# Refining a minibinder against a response regulator receiver protein

A phenylalanine on a short strand lay at the heart of this site, flanked by helices and a proline-containing loop. It belonged to the target, a response regulator receiver protein from Geobacteraceae, and was faced by a 78-residue minibinder.

Target sequence: MPDTLRLLCVDDEEHILKTLARFCHNEGITLLTAGSAAEALSILEREPVMIVISDYQMPEKNGLDFLSEVRSKWPQIVRIMLSGFIEPSAVSQALQQGEIFGFLPKPWQRNDLKNLIQTAAAQYRAGTTTERTAR

Starting binder: MSRKEEIEAKMMEVKEEIKSKFPELMKKVEAGGPKSASDFLMQLIKVFVEYMGGEYIREFARLLSRFNILLLQLKLEN

The binder's fourth helix lay across that phenylalanine, Phe103, and continued along the target helix bearing Asp112, Leu116 and Thr119. Its third helix met the target around Pro88 and Ser92. Each round mutated the baseline, meaning the best design so far. All structures and outcomes here were computed, with designs judged at their predicted interfaces, and none was measured.

## Round 1: I69R

With I69R, the design ranked far lower. The binder's Ile69, on the fourth helix, had rested against the target's Asn115 and Leu116, whereas the arginine variant could not be placed reliably. A long, charged side chain probably suited this partly hydrophobic spot poorly.

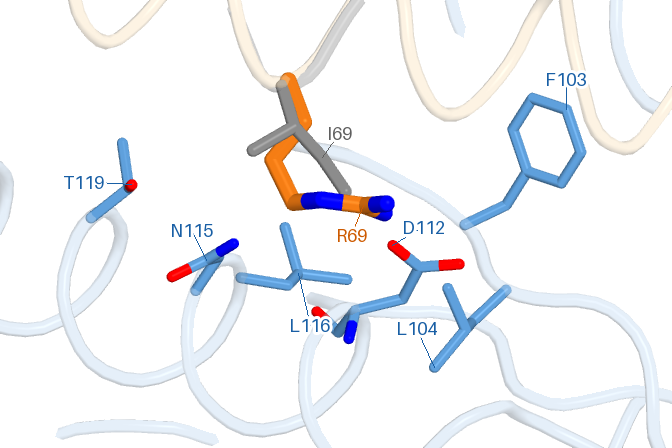
I69R laid onto the earlier pose near Asn115 and Leu116, with the old side chain gray, the new one orange and target residues blue. Throughout, dashed lines are the polar contacts of just the one model drawn; a bond that most other predictions lack is treated as absent in the text.

## Round 2: A61K

A61K came out far behind in the prediction. The binder's Ala61, also on the fourth helix, had touched the target's Phe103, and with lysine the binding mode became uncertain. A site occupied by a methyl group may have offered neither room nor a partner for the charge.

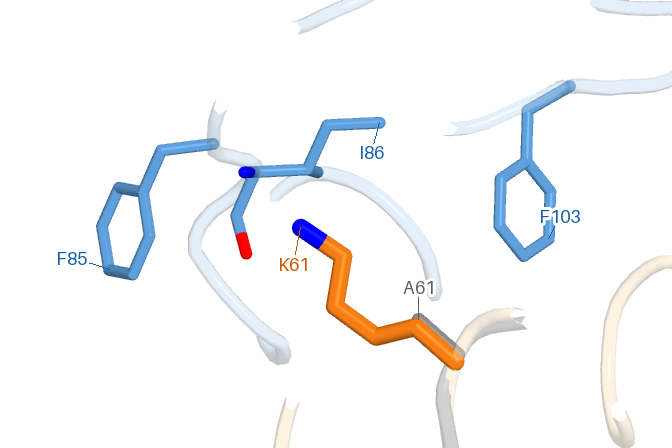
A61K laid onto the earlier pose beside the target's Phe85, Ile86 and Phe103.

## Round 3: V49Y

V49Y left the ranking essentially unchanged. Val49, on the binder's third helix, had only grazed the target, while tyrosine met its Ile86 and Pro88 and hydrogen-bonded to its Ser83 backbone. However, the binder shifted, and its Phe48 left the target's Pro88 and Val91. Gains and losses apparently cancelled, and valine stayed.

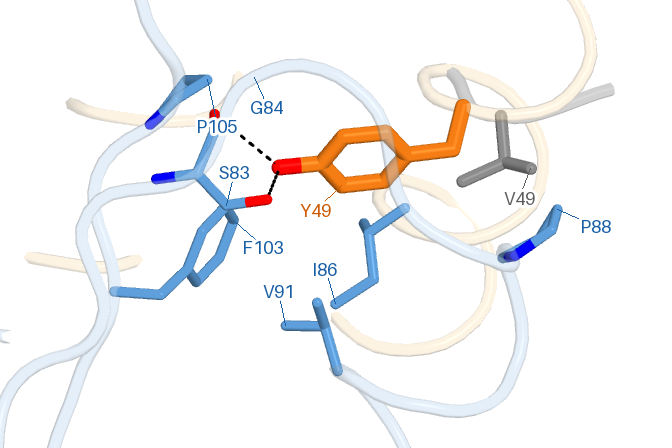
V49Y near the target's Ser83, Ile86 and Pro88, with the old binder laid onto the new pose.

## Round 4: M52F and R66I

Together, M52F and R66I ranked about level with the baseline and were not kept. The binder's loop residue Met52 had brushed the target's Pro88, and phenylalanine found no lasting contact. Ile66 lay against the target's Asp112 but lacked arginine's salt bridge to it and hydrogen bond to Gln109. The binder's Arg62 took over the salt bridge, perhaps compensating.

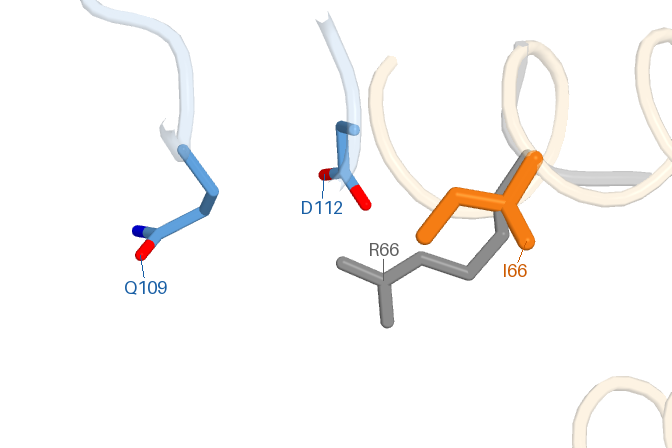
R66I beside the target's Gln109 and Asp112.

## Round 5: Q73E

The predicted effect of Q73E was negative. Gln73, on the binder's fourth helix, had touched and hydrogen-bonded to the target's Thr119, but glutamate left the pose in doubt. Since the two side chains are similar in shape, the negative charge or the loss of a hydrogen-bond donor was a plausible cause.

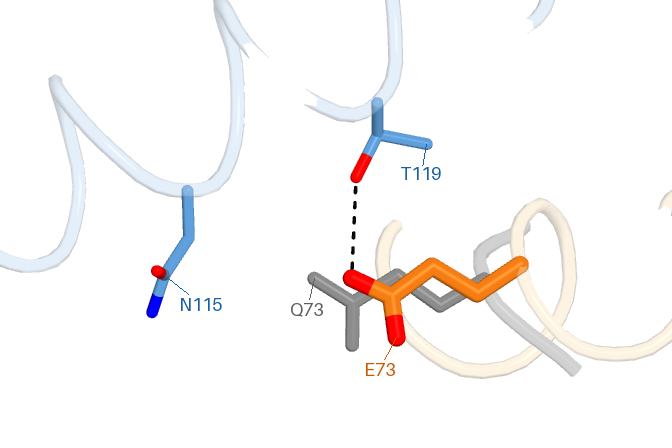
Q73E near the target's Asn115 and Thr119.

## Round 6: I69A

The I69A variant ranked worse. Alanine removed most of the side chain that had covered the target's Asn115 and Leu116, and no dependable pose emerged. Taken with round 1, this suggested that the position needed hydrophobic bulk, which neither alanine nor arginine adequately supplied.

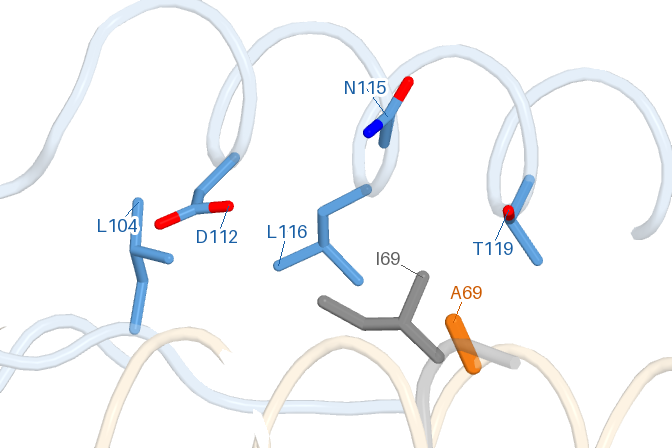
I69A facing the target's Asn115 and Leu116.

## Round 7: Q73R

Q73R was predicted to bind more tightly and became the baseline. Arginine gave up glutamine's hydrogen bond to the target's Thr119 but still lay against that residue, perhaps using its long aliphatic stem. Elsewhere, the binder's Met52 settled onto the target's Pro88, while Phe48 lost the target's Val91. These contacts did not clearly explain the gain.

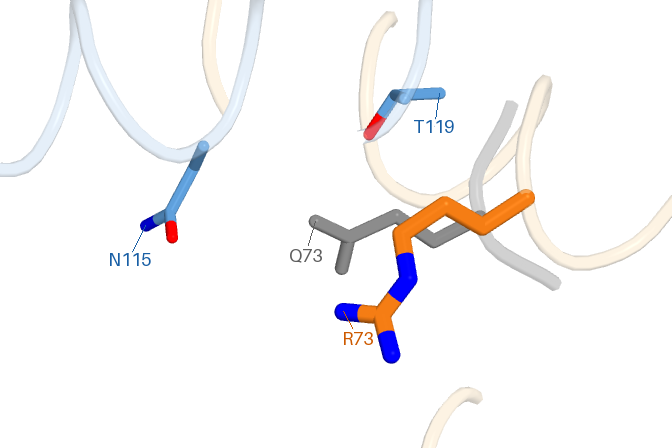
Q73R alongside the target's Asn115 and Thr119.

## Round 8: F48Y and R58K

Combining F48Y and R58K lowered the ranking. Phe48, on the binder's third helix, had covered the target's Ile86 and Pro88, while tyrosine kept only Pro88. Lys58 reached the target's Pro107, which arginine had merely skimmed, and the binder's Met52 lost its contact. A hydroxyl may have been unwelcome on the nonpolar patch, but neither mutation was tested alone.

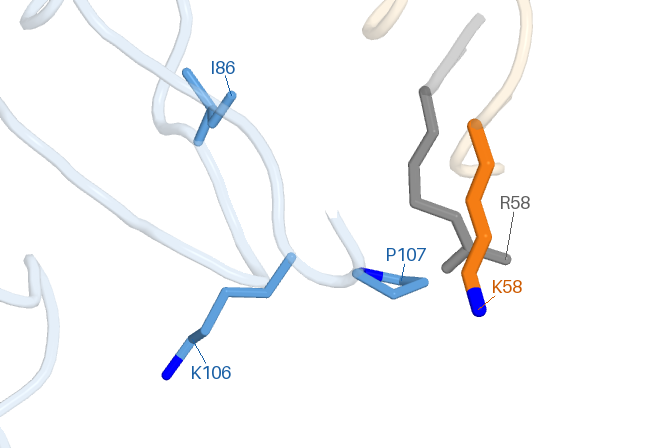
R58K near the target's Ile86, Lys106 and Pro107.

## Round 9: A61Q and L76A

The pair A61Q and L76A ranked much worse. In the baseline, the binder's Ala61 touched the target's Pro105, and Leu76 leaned on its Ala122 and Gln123. The variant had no trustworthy pose. Crowding at one position, lost packing at the other, or both could have been responsible.

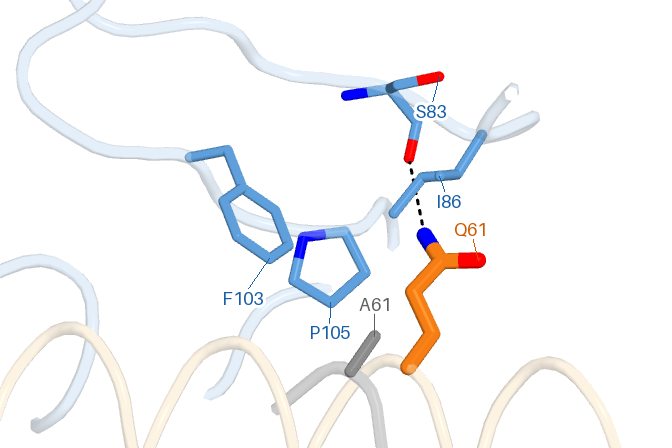
A61Q among the target's Ile86, Phe103 and Pro105.

## Round 10: R73H

R73H fell far behind the baseline in the prediction. Histidine hardly reached the target's Thr119, against which arginine had rested, and the binder's Met52 came away from the target's Pro88. A short, rigid ring seemed a poor substitute for a long, flexible chain here.

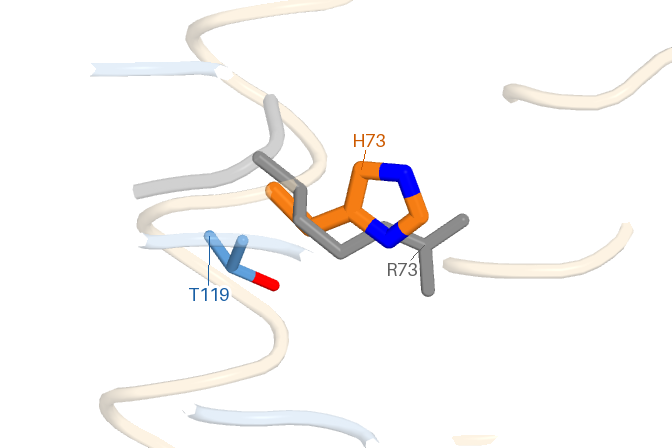
R73H opposite the target's Thr119.

## Round 11: A61D

A61D was predicted to bind more weakly. Aspartate kept alanine's contact with the target's Pro105 and added Ile86. The binder's third helix also gained contacts, although its Met52 lost one. A carboxylate among nonpolar residues probably cost more in shed water than it gained in packing. Every larger, polar replacement for Ala61 had ranked lower, though glutamine was never tested alone.

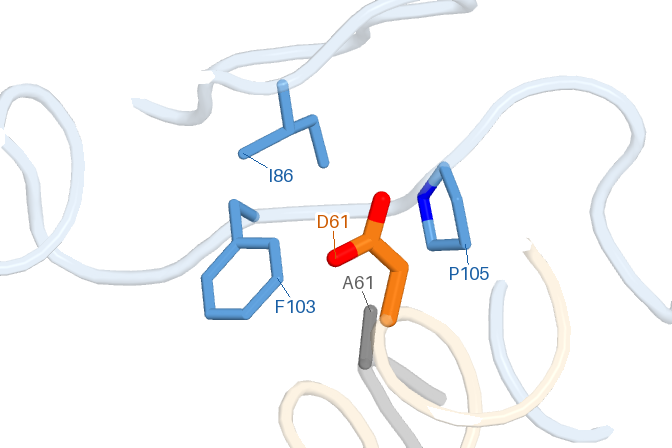
A61D next to the target's Ile86, Phe103 and Pro105.

## Round 12: R62Y

R62Y came out ahead in the prediction and joined Q73R in the baseline. Arg62, on the binder's fourth helix, had touched the target's Gln109. Tyrosine instead lay against its Pro105 and Pro107 and hydrogen-bonded to the Pro107 backbone, while the binder's Ile57 made contact with the target's Pro88. Aromatic rings pack well against prolines, which likely contributed.

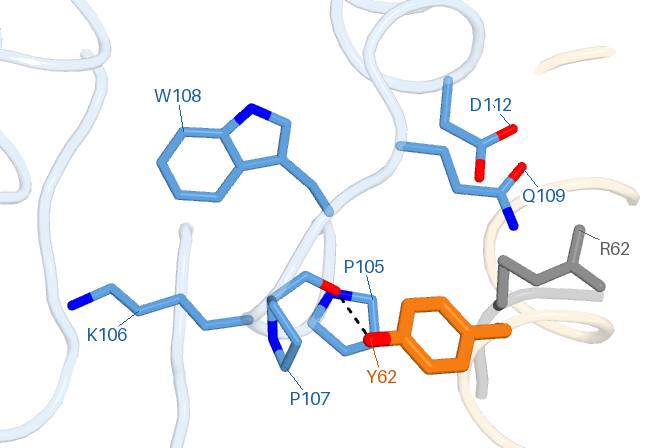
R62Y at the target's Pro105, Lys106 and Pro107.

## Round 13: V49L and S65G

With V49L and S65G, the predicted effect was strongly negative. Leu49 extended valine's contact with the target's Pro88 to Ile86 and Val91. Gly65, however, lost serine's packing and backbone hydrogen bond with the target's Phe103. The binder shifted, and its Phe48, Ile57 and Arg58 lost contacts. Glycine, which also tends to destabilize helices, was a plausible culprit, but the effects could not be separated.

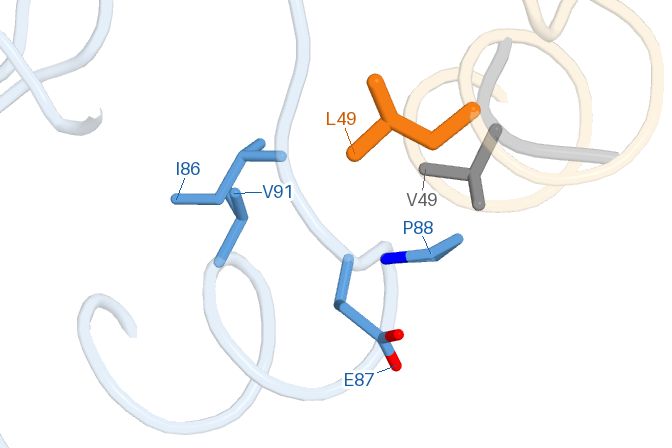
V49L near the target's Ile86, Pro88 and Val91, with the old binder laid onto the new pose.

## Round 14: I45L and L72N

I45L with L72N ranked far higher, and both were carried forward. On the binder's third helix, Ile45 had touched the target's Ser92. Leucine also reached Leu95 and Gln96, and its backbone hydrogen-bonded to Ser92. On the fourth helix, Asn72 kept leucine's contact with the target's Phe101 and added a hydrogen bond to its backbone. Broader packing and the new bonds could both have helped, so the credit belonged to the pair.

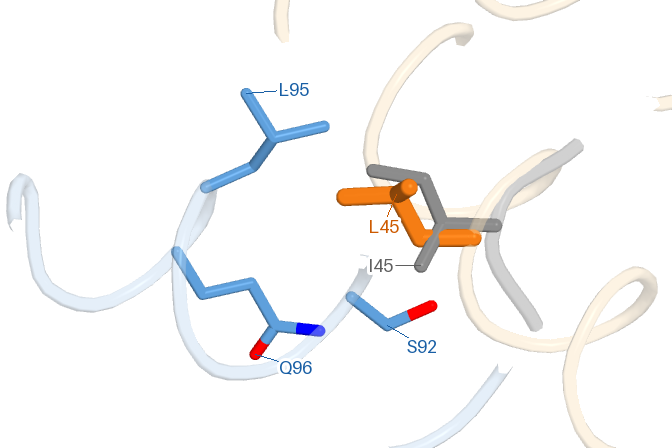
I45L against the target's Ser92, Leu95 and Gln96.

## Round 15: F48Q

The design carrying F48Q ranked lower. The binder's Phe48 had spanned the target's Ile86, Pro88 and Val91, whereas glutamine held only Pro88. The binder's Leu45 and Met52 also lost interactions, despite new contacts elsewhere. As with tyrosine in round 8, a more polar residue covered less of this hydrophobic patch, which probably explained the drop.

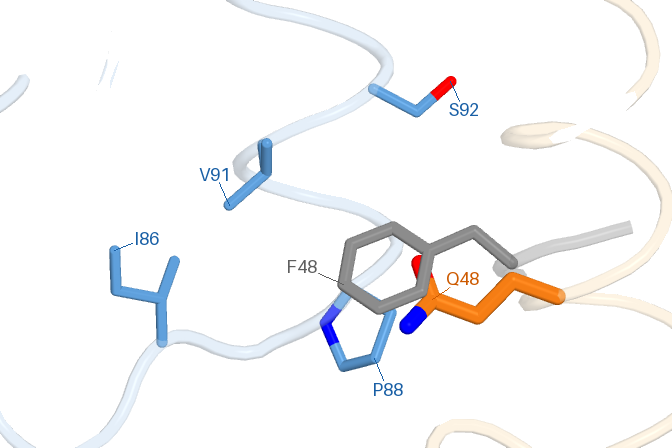
F48Q over the target's Ile86, Pro88 and Val91.

## Round 16: R58M

R58M made no appreciable difference to the ranking, so arginine remained. Methionine traded hydrogen bonds to the backbone of the target's Gly84 and Lys106 for contact with its Ile86. The binder's Tyr62 gained interactions, while its Leu45, Phe48 and Ala61 each lost some. The exchanges appeared to balance.

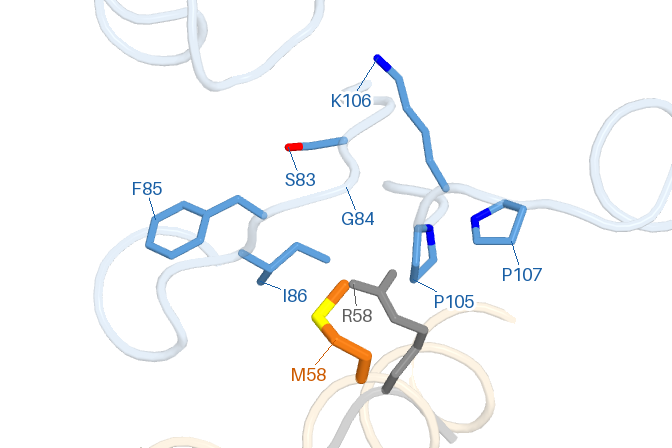
R58M near the target's Gly84, Ile86 and Lys106.

## The final design

The best design came from round 14 and carried I45L, R62Y, L72N and Q73R. It ranked far above the start, with a confidently predicted interface.

Final binder: MSRKEEIEAKMMEVKEEIKSKFPELMKKVEAGGPKSASDFLMQLLKVFVEYMGGEYIREFAYLLSRFNILLNRLKLEN

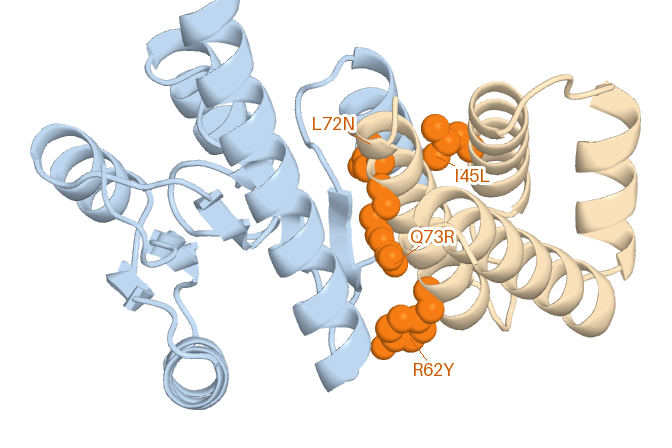
The final complex, with the target pale blue, the binder pale orange and side chains that differ from the start as orange spheres.

## What this target wants

The predictions favor hydrophobic cover for the target's nonpolar patches: binder Phe48 over Ile86, Pro88 and Val91, binder Ile69 against Leu116, and a small Ala61 beside Ile86. They also favor bonds to the target's backbone, with binder Tyr62 at Pro107 and, less certainly, Ser65 at Phe103. Binder Leu45 and Asn72 are favored as a pair, reaching the target's Leu95 and Phe101 respectively. Opposite the target's Thr119, long, flexible Arg73 ranked best among the residues tried.

Binder positions 49, 52, 58 and 66 appeared more tolerant, though 52 and 66 were only changed together. The predictions argue against charge at 61, shrinking or charging 69, a polar replacement at 48, and glutamate or histidine at 73. Added contacts alone were no guarantee of a higher rank, particularly when they came with a charge among nonpolar residues or a shift in the pose.